The starting design is a nanobody that sits across a helix and a neighbouring strand of its target, a BON domain-containing protein from Rhizobiaceae. All structures and outcomes here are computed, and none has been measured.

Target: MVFKEGTFHGEVPEHFDGPHPALLETAVADALAAAGTIDPSDVAVTCEKGTVFLTGRVGSPEEIERAIAIAASVAGVKAVESKLSAG

Starting nanobody: DVQLVESGGGLVQPGGSLRLSCAASGFTISDYYMGWFRQAPGKEREFIGAILRSGILPFYAISEKGRFTISRDNSKNTLYLQMNSLRPEDTAVYYCAKTDSLSVGISEYYDYWGQGTLVTVSS

Predicted starting complex, target first:
């Protein structure tokens, strides 16, 4: 028996607040790895309330801005805060 | 003296286009992240997008489907917002802002704001 009424009442719409943080973190990490314009091996990604936090190290100051732009391009990202260092 | 002065706002019909300018003085705009925000009556200020110091890849936060384009002219120290296919819900006061923070999309990190320019989209 597929029961639509019961699923609505027991399953608060958790998606109305935007993407789940773990899914968004994975999407951003994947985008950084796929871009081919930065070395993401020392970059950590966390997400809170649609804001992506980038921490760690990249090879140059230009790579910091590339990482910000890549993260910002991912659907569901509302803001990016970088604490990346270069070198 | 840091100053940001927005201009180019006005009344435009739905489907129309408008280009906003943000003239900066007292600093060089390519040294900072520059952003556009808007605030409709009774709503929170909304991030539109930003341009990074290098000029690489403008960042757009709202789901505008490519209707808005941010650019800058470093020789005129001016930031632009090109708005196409305007809709009544685009009616708002538009602000430009600057930050030296390595973050985008967070209004609290922008340390200077223009006075705004009103855009009204109505028949």
């Amino acid at each position: 028996m597929v029961f639509k009424e019961g699923t609505f009442h027991g399953e608060v719409p958790e998606h109305f607040d935007g993407p789940h943080p773990a899914l968004l973190e994975t999407a951003v990490a994947d985008a950084l790895a796929a871009a081919g314009t930065i070395d993401p091996s020392d970059v950590a990604v966390t997400c809170e309330k649609g804001t992506v936090f980038l921490t760690g190290r990249v090879g140059s100051p230009e790579e910091i801005e590339r990482a910000i732009a890549i993260a910002a391009s991912v659907a569901g990202v509302k803001a990016v805060e970088s604490k990346l260092s270069a070198g | 003296d840091v100053q940001l002065v927005e201009s180019g706002g006005g009344l435009v019909q739905p489907g129309g286009s408008l280009r906003l300018s943000c003239a900066a003085s007292g600093f060089t705009i390519s040294d900072y992240y520059m952003g556009w925000f808007r605030q409709a009556p009774g709503k929170e200020r909304e991030f539109i997008g930003a341009i990074l110091r290098s000029g690489i890849l403008p960042f757009y936060a709202i789901s505008e489907k490519g209707r808005f384009t941010i650019s800058r002219d470093n020789s005129k120290n001016t930031l632009y917002l090109q708005m196409n296919s305007l809709r009544p819900e685009d009616t708002a006061v538009y602000y430009c802002a600057k930050t030296d923070s390595l973050s985008v999309g967070i209004s609290e990190y922008y340390d200077y704001w223009g006075q705004g320019t009103l855009v009204t989209v109505s028949s």

Numbering is sequential along each chain. The binder's Y33 in CDR1 and L52, R53 and S54 in CDR2 gather around E65 on the target helix, while binder F59 rests on target A72. CDR3 follows the target strand from V80 to S82, pairing backbone to backbone through binder L102 and V104.

What do Y33N and R53K do, given that Y33 lies against target E65 and I68, and R53 forms a salt bridge with E65? They are predicted to be neutral, and the starting design stays. N33 has no lasting contact and K53 only grazes E65, suggesting that neither the ring nor the salt bridge is essential.

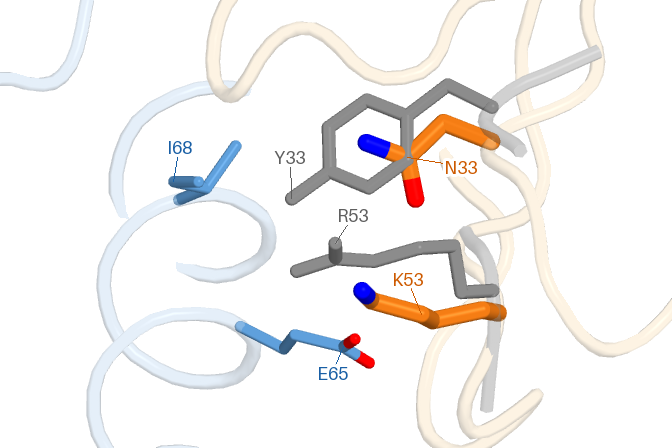
Y33N and R53K are shown with old side chains gray, new ones orange, and target E65 and I68 blue. In every panel, a dashed line is a polar contact in that particular model; some don't hold up in repeat predictions, and the text doesn't count them.

What if R53K comes with I106R, which replaces a CDR3 side chain resting on target E81? Predicted binding is weaker. The nanobody cannot be placed reliably, so no contacts explain the loss.

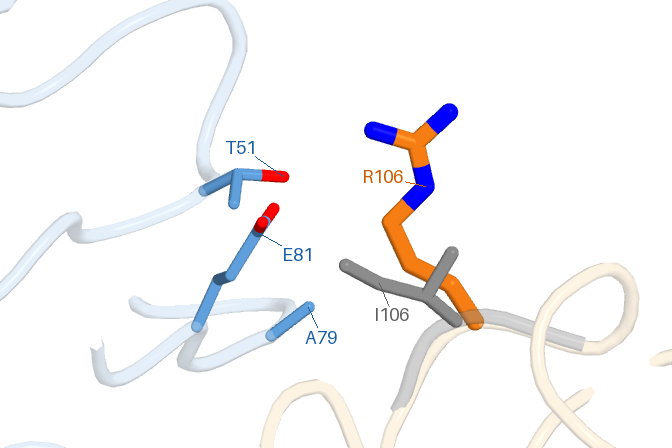
I106R is overlaid on the earlier pose near target T51, A79 and E81.

How do S54R and G105Y fare, when S54 hydrogen-bonds to target E65 and G105 brushes target K78 and A79? The modelled interface deteriorates. No clear pose emerges, perhaps because large side chains replace small ones close to the target.

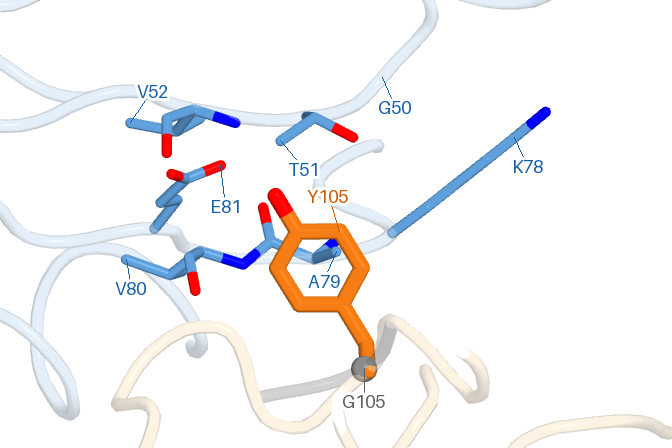
G105Y is overlaid on the earlier pose beside target K78, A79 and V80.

What follows from Y33Q and L52I, at two positions that lean on target E65? Predicted binding is about the same, and neither is kept. Q33 loses steady contact and I52 skims E65. The pose shifts, dropping the hydrogen bonds of binder S54 and L102, though a new one from binder S103 to the target's S82 backbone may compensate.

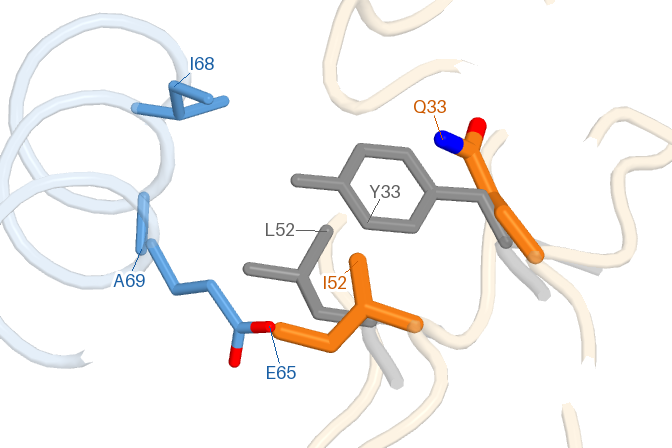
L52I and Y33Q appear with target E65, I68 and A69.

S103 lies against target E81, so what happens when S103N accompanies G105Y? The result is a predicted loss, with no dependable pose. Tyrosine may crowd the target strand, although its effect is not isolated.

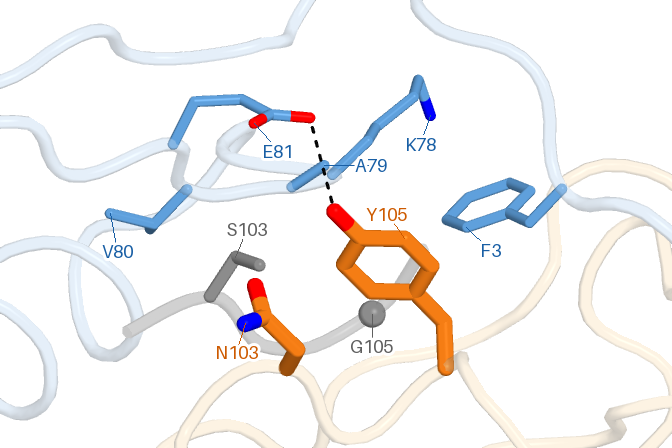
S103N and G105Y face target K78 through E81.

What about L57F and V104I, where L57 grazes target A69 and V104 nestles against target I68 and V80? The pair is predicted to be deleterious and leaves the placement uncertain. Both substitutions stay hydrophobic, so size or shape is the likelier cause.

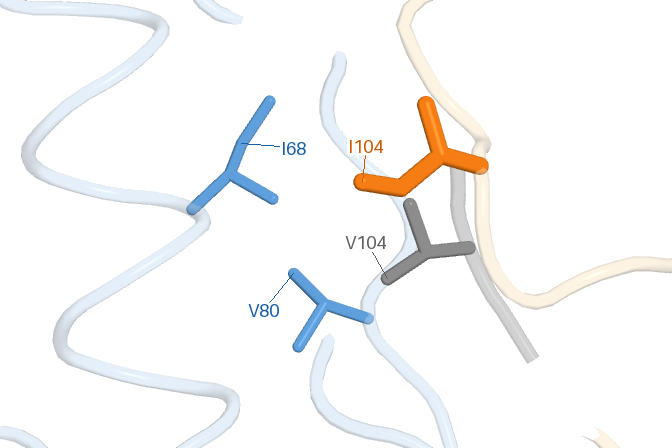
V104I is shown with target I68 and V80.

How does CDR3 respond to S103T and G105M, beside target E81 and A79 respectively? The modelled interface deteriorates, and the binder finds no settled position. Threonine generally suits strands, which casts some suspicion on the methionine replacing glycine.

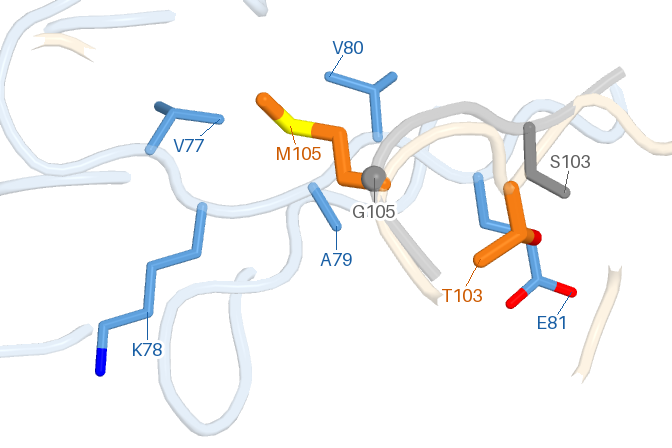
G105M and S103T are superimposed on the earlier pose along target V77 through E81.

What comes of S54M and L102Y, which alter a hydrogen-bonding partner of target E65 and the leucine lying on target S82? Predicted binding is weaker, with no trustworthy pose. Methionine lacks serine's hydroxyl and tyrosine adds bulk, and either could matter.

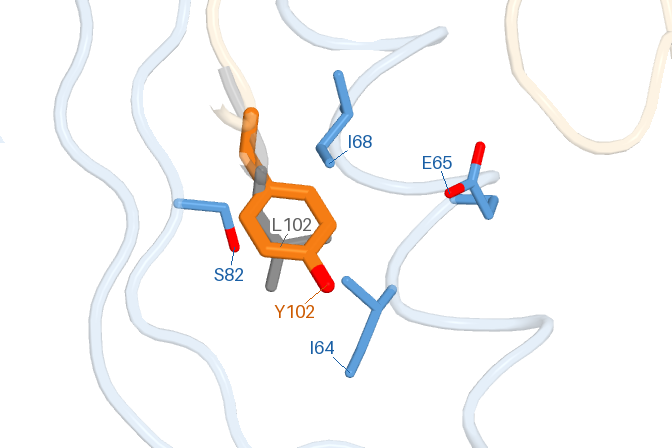
L102Y appears among target I64, E65, I68 and S82.

Y33 and V104 both touch target I68, so what do the polar substitutions Y33T and V104D bring? They bring a predicted loss and an unresolved pose. Earlier designs tolerate losing Y33, so a charge facing hydrophobic target I68 and V80 is the more plausible cause.

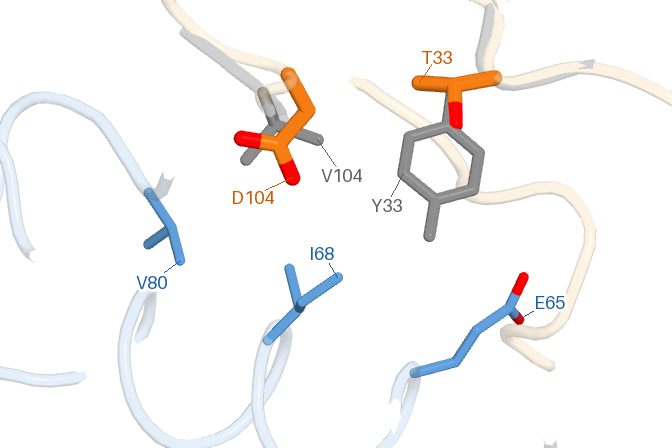
V104D and Y33T are set on the earlier pose with target E65, I68 and V80.

What happens with S54V, opposite target E65, and V104L, opposite target I68 and V80? This design is predicted to bind more weakly and cannot be positioned with confidence. Valine offers no side-chain hydrogen bond, and leucine may fit poorly beside the paired backbones.

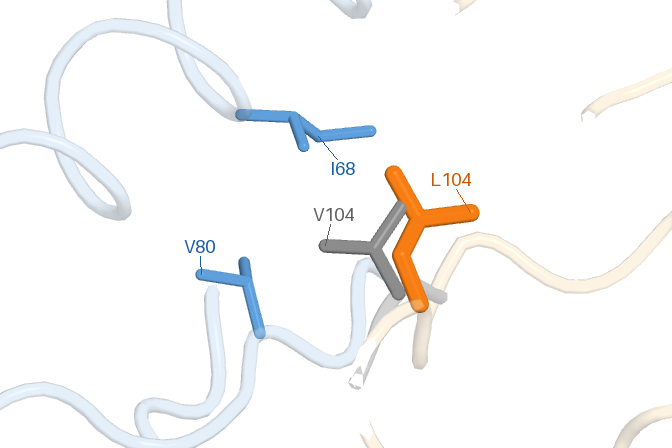
V104L is overlaid on the earlier pose by target I68 and V80.

How do L57Q and G105M behave, replacing light contacts with target A69 and with target K78 and A79? They are predicted to be deleterious, and no firm pose results. The recurring glycine replacement suggests that position 105 needs smallness or backbone flexibility.

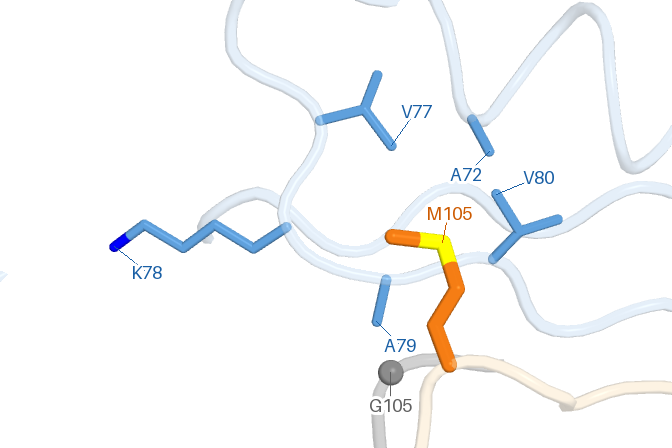
G105M is drawn with target A72 and V77 through V80.

What of L52K and V104Y, where leucine meets target E65 and valine meets target I68 and V80? The modelled interface deteriorates, leaving the pose in doubt. Lysine could in principle pair with E65, but tyrosine may be too large for the valine's place.

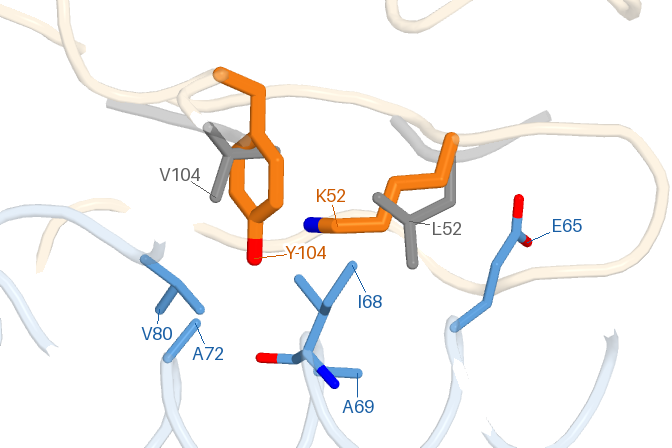
V104Y and L52K are superimposed on the earlier pose near target E65, I68 and V80.

What do D31N and L102N do, when D31 in CDR1 has no regular contact and L102 both touches target S82 and pairs with its backbone? They give a large predicted gain, and this becomes the best design so far. N31 still makes no steady contact, while N102 leaves S82 to rest against target I64. Binder S103 now hydrogen-bonds to the S82 backbone, and binder F59 reaches target K78 and A79. The smaller, polar residue at 102 may let the loops settle differently, though a contribution from D31N cannot be excluded.

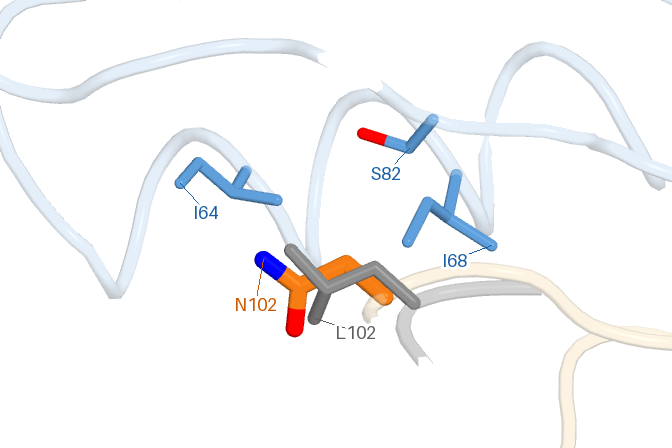
L102N is shown with target I64, I68 and S82.

In this design L52 contacts target E65 and I68, and G105 skims target A79, so what follows from L52N and G105F? Predicted binding is far weaker than for the best design so far. The pose is unclear, but lost hydrophobic contact at the helix and crowding at the strand are both plausible.

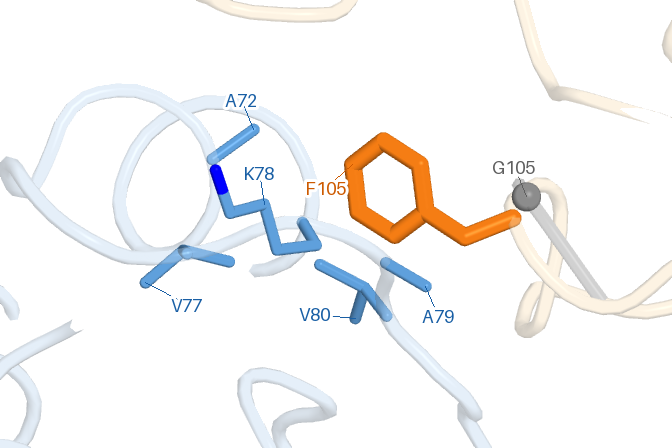
G105F is set on the earlier pose near target A72, K78 and A79.

What if N102G and G105N swap the residues next to target I64 and A79? The predicted loss is large, with no reliable placement. Glycine at 102 may loosen the loop, and even a modest side chain may be too much at 105.

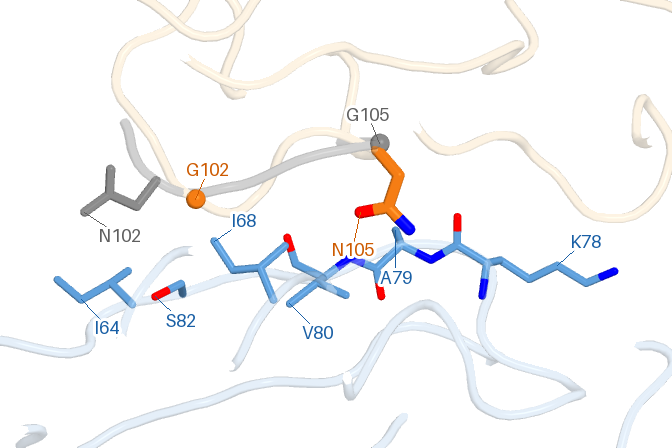
G105N and N102G are overlaid on the earlier pose with target I64, A79 and S82.

How do R53K and I106R fare alongside N31 and N102, where R53 makes a salt bridge and a backbone hydrogen bond with target E65, and I106 touches target E81? The modelled interface improves, and both substitutions are kept. K53 retains only the backbone bond, and R106 lies against target A79. Binder N102 pairs with the backbone of target S82, while binder V104 loses its packing against target V80. The same pair is a predicted loss in the starting design, so its benefit appears to depend on the earlier substitutions, perhaps through how CDR3 sits.

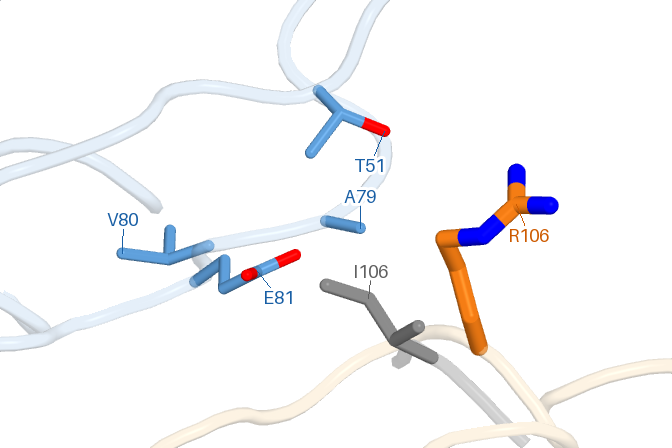
I106R appears with target T51, A79, V80 and E81.

The best design overall carries D31N, R53K, L102N and I106R, and its confidently modelled interface is far better than the starting one.

Final nanobody: DVQLVESGGGLVQPGGSLRLSCAASGFTISNYYMGWFRQAPGKEREFIGAILKSGILPFYAISEKGRFTISRDNSKNTLYLQMNSLRPEDTAVYYCAKTDSNSVGRSEYYDYWGQGTLVTVSS

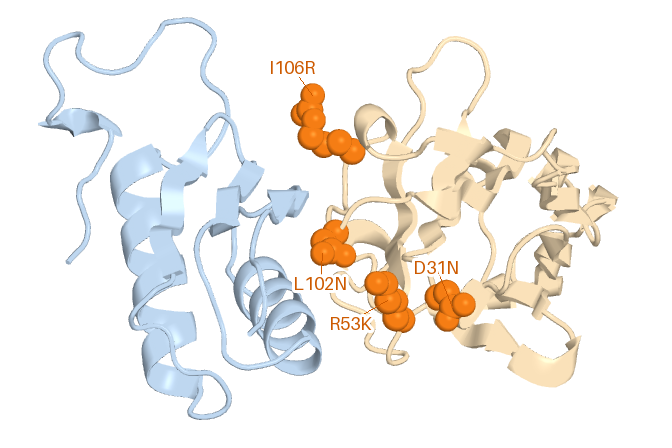
The final complex shows the target in pale blue and the binder in pale orange, with substituted side chains as orange spheres.

Against this target, the predictions favor a binder that holds both strand and helix. At the strand, binder N102 and V104 pair with the backbones of target S82 and V80, the hydroxyls of binder S103 and Y109 bond to target S82 and E81, and binder R106 covers target A79. At the helix, the binder's small, polar S54 and the backbone of K53 bond to target E65, binder Y33 and L52 lay nonpolar surface against target E65 and I68, and the binder's aromatic F59 spans target A72 and V77 through A79. A salt bridge to E65 appears dispensable.

The predictions favor asparagine at binder positions 31 and 102, and K53 with R106 only in that setting. They disfavor replacing G105, putting larger or charged residues at 104, or trading S54 for something bulkier, although each of these lessons comes from paired substitutions.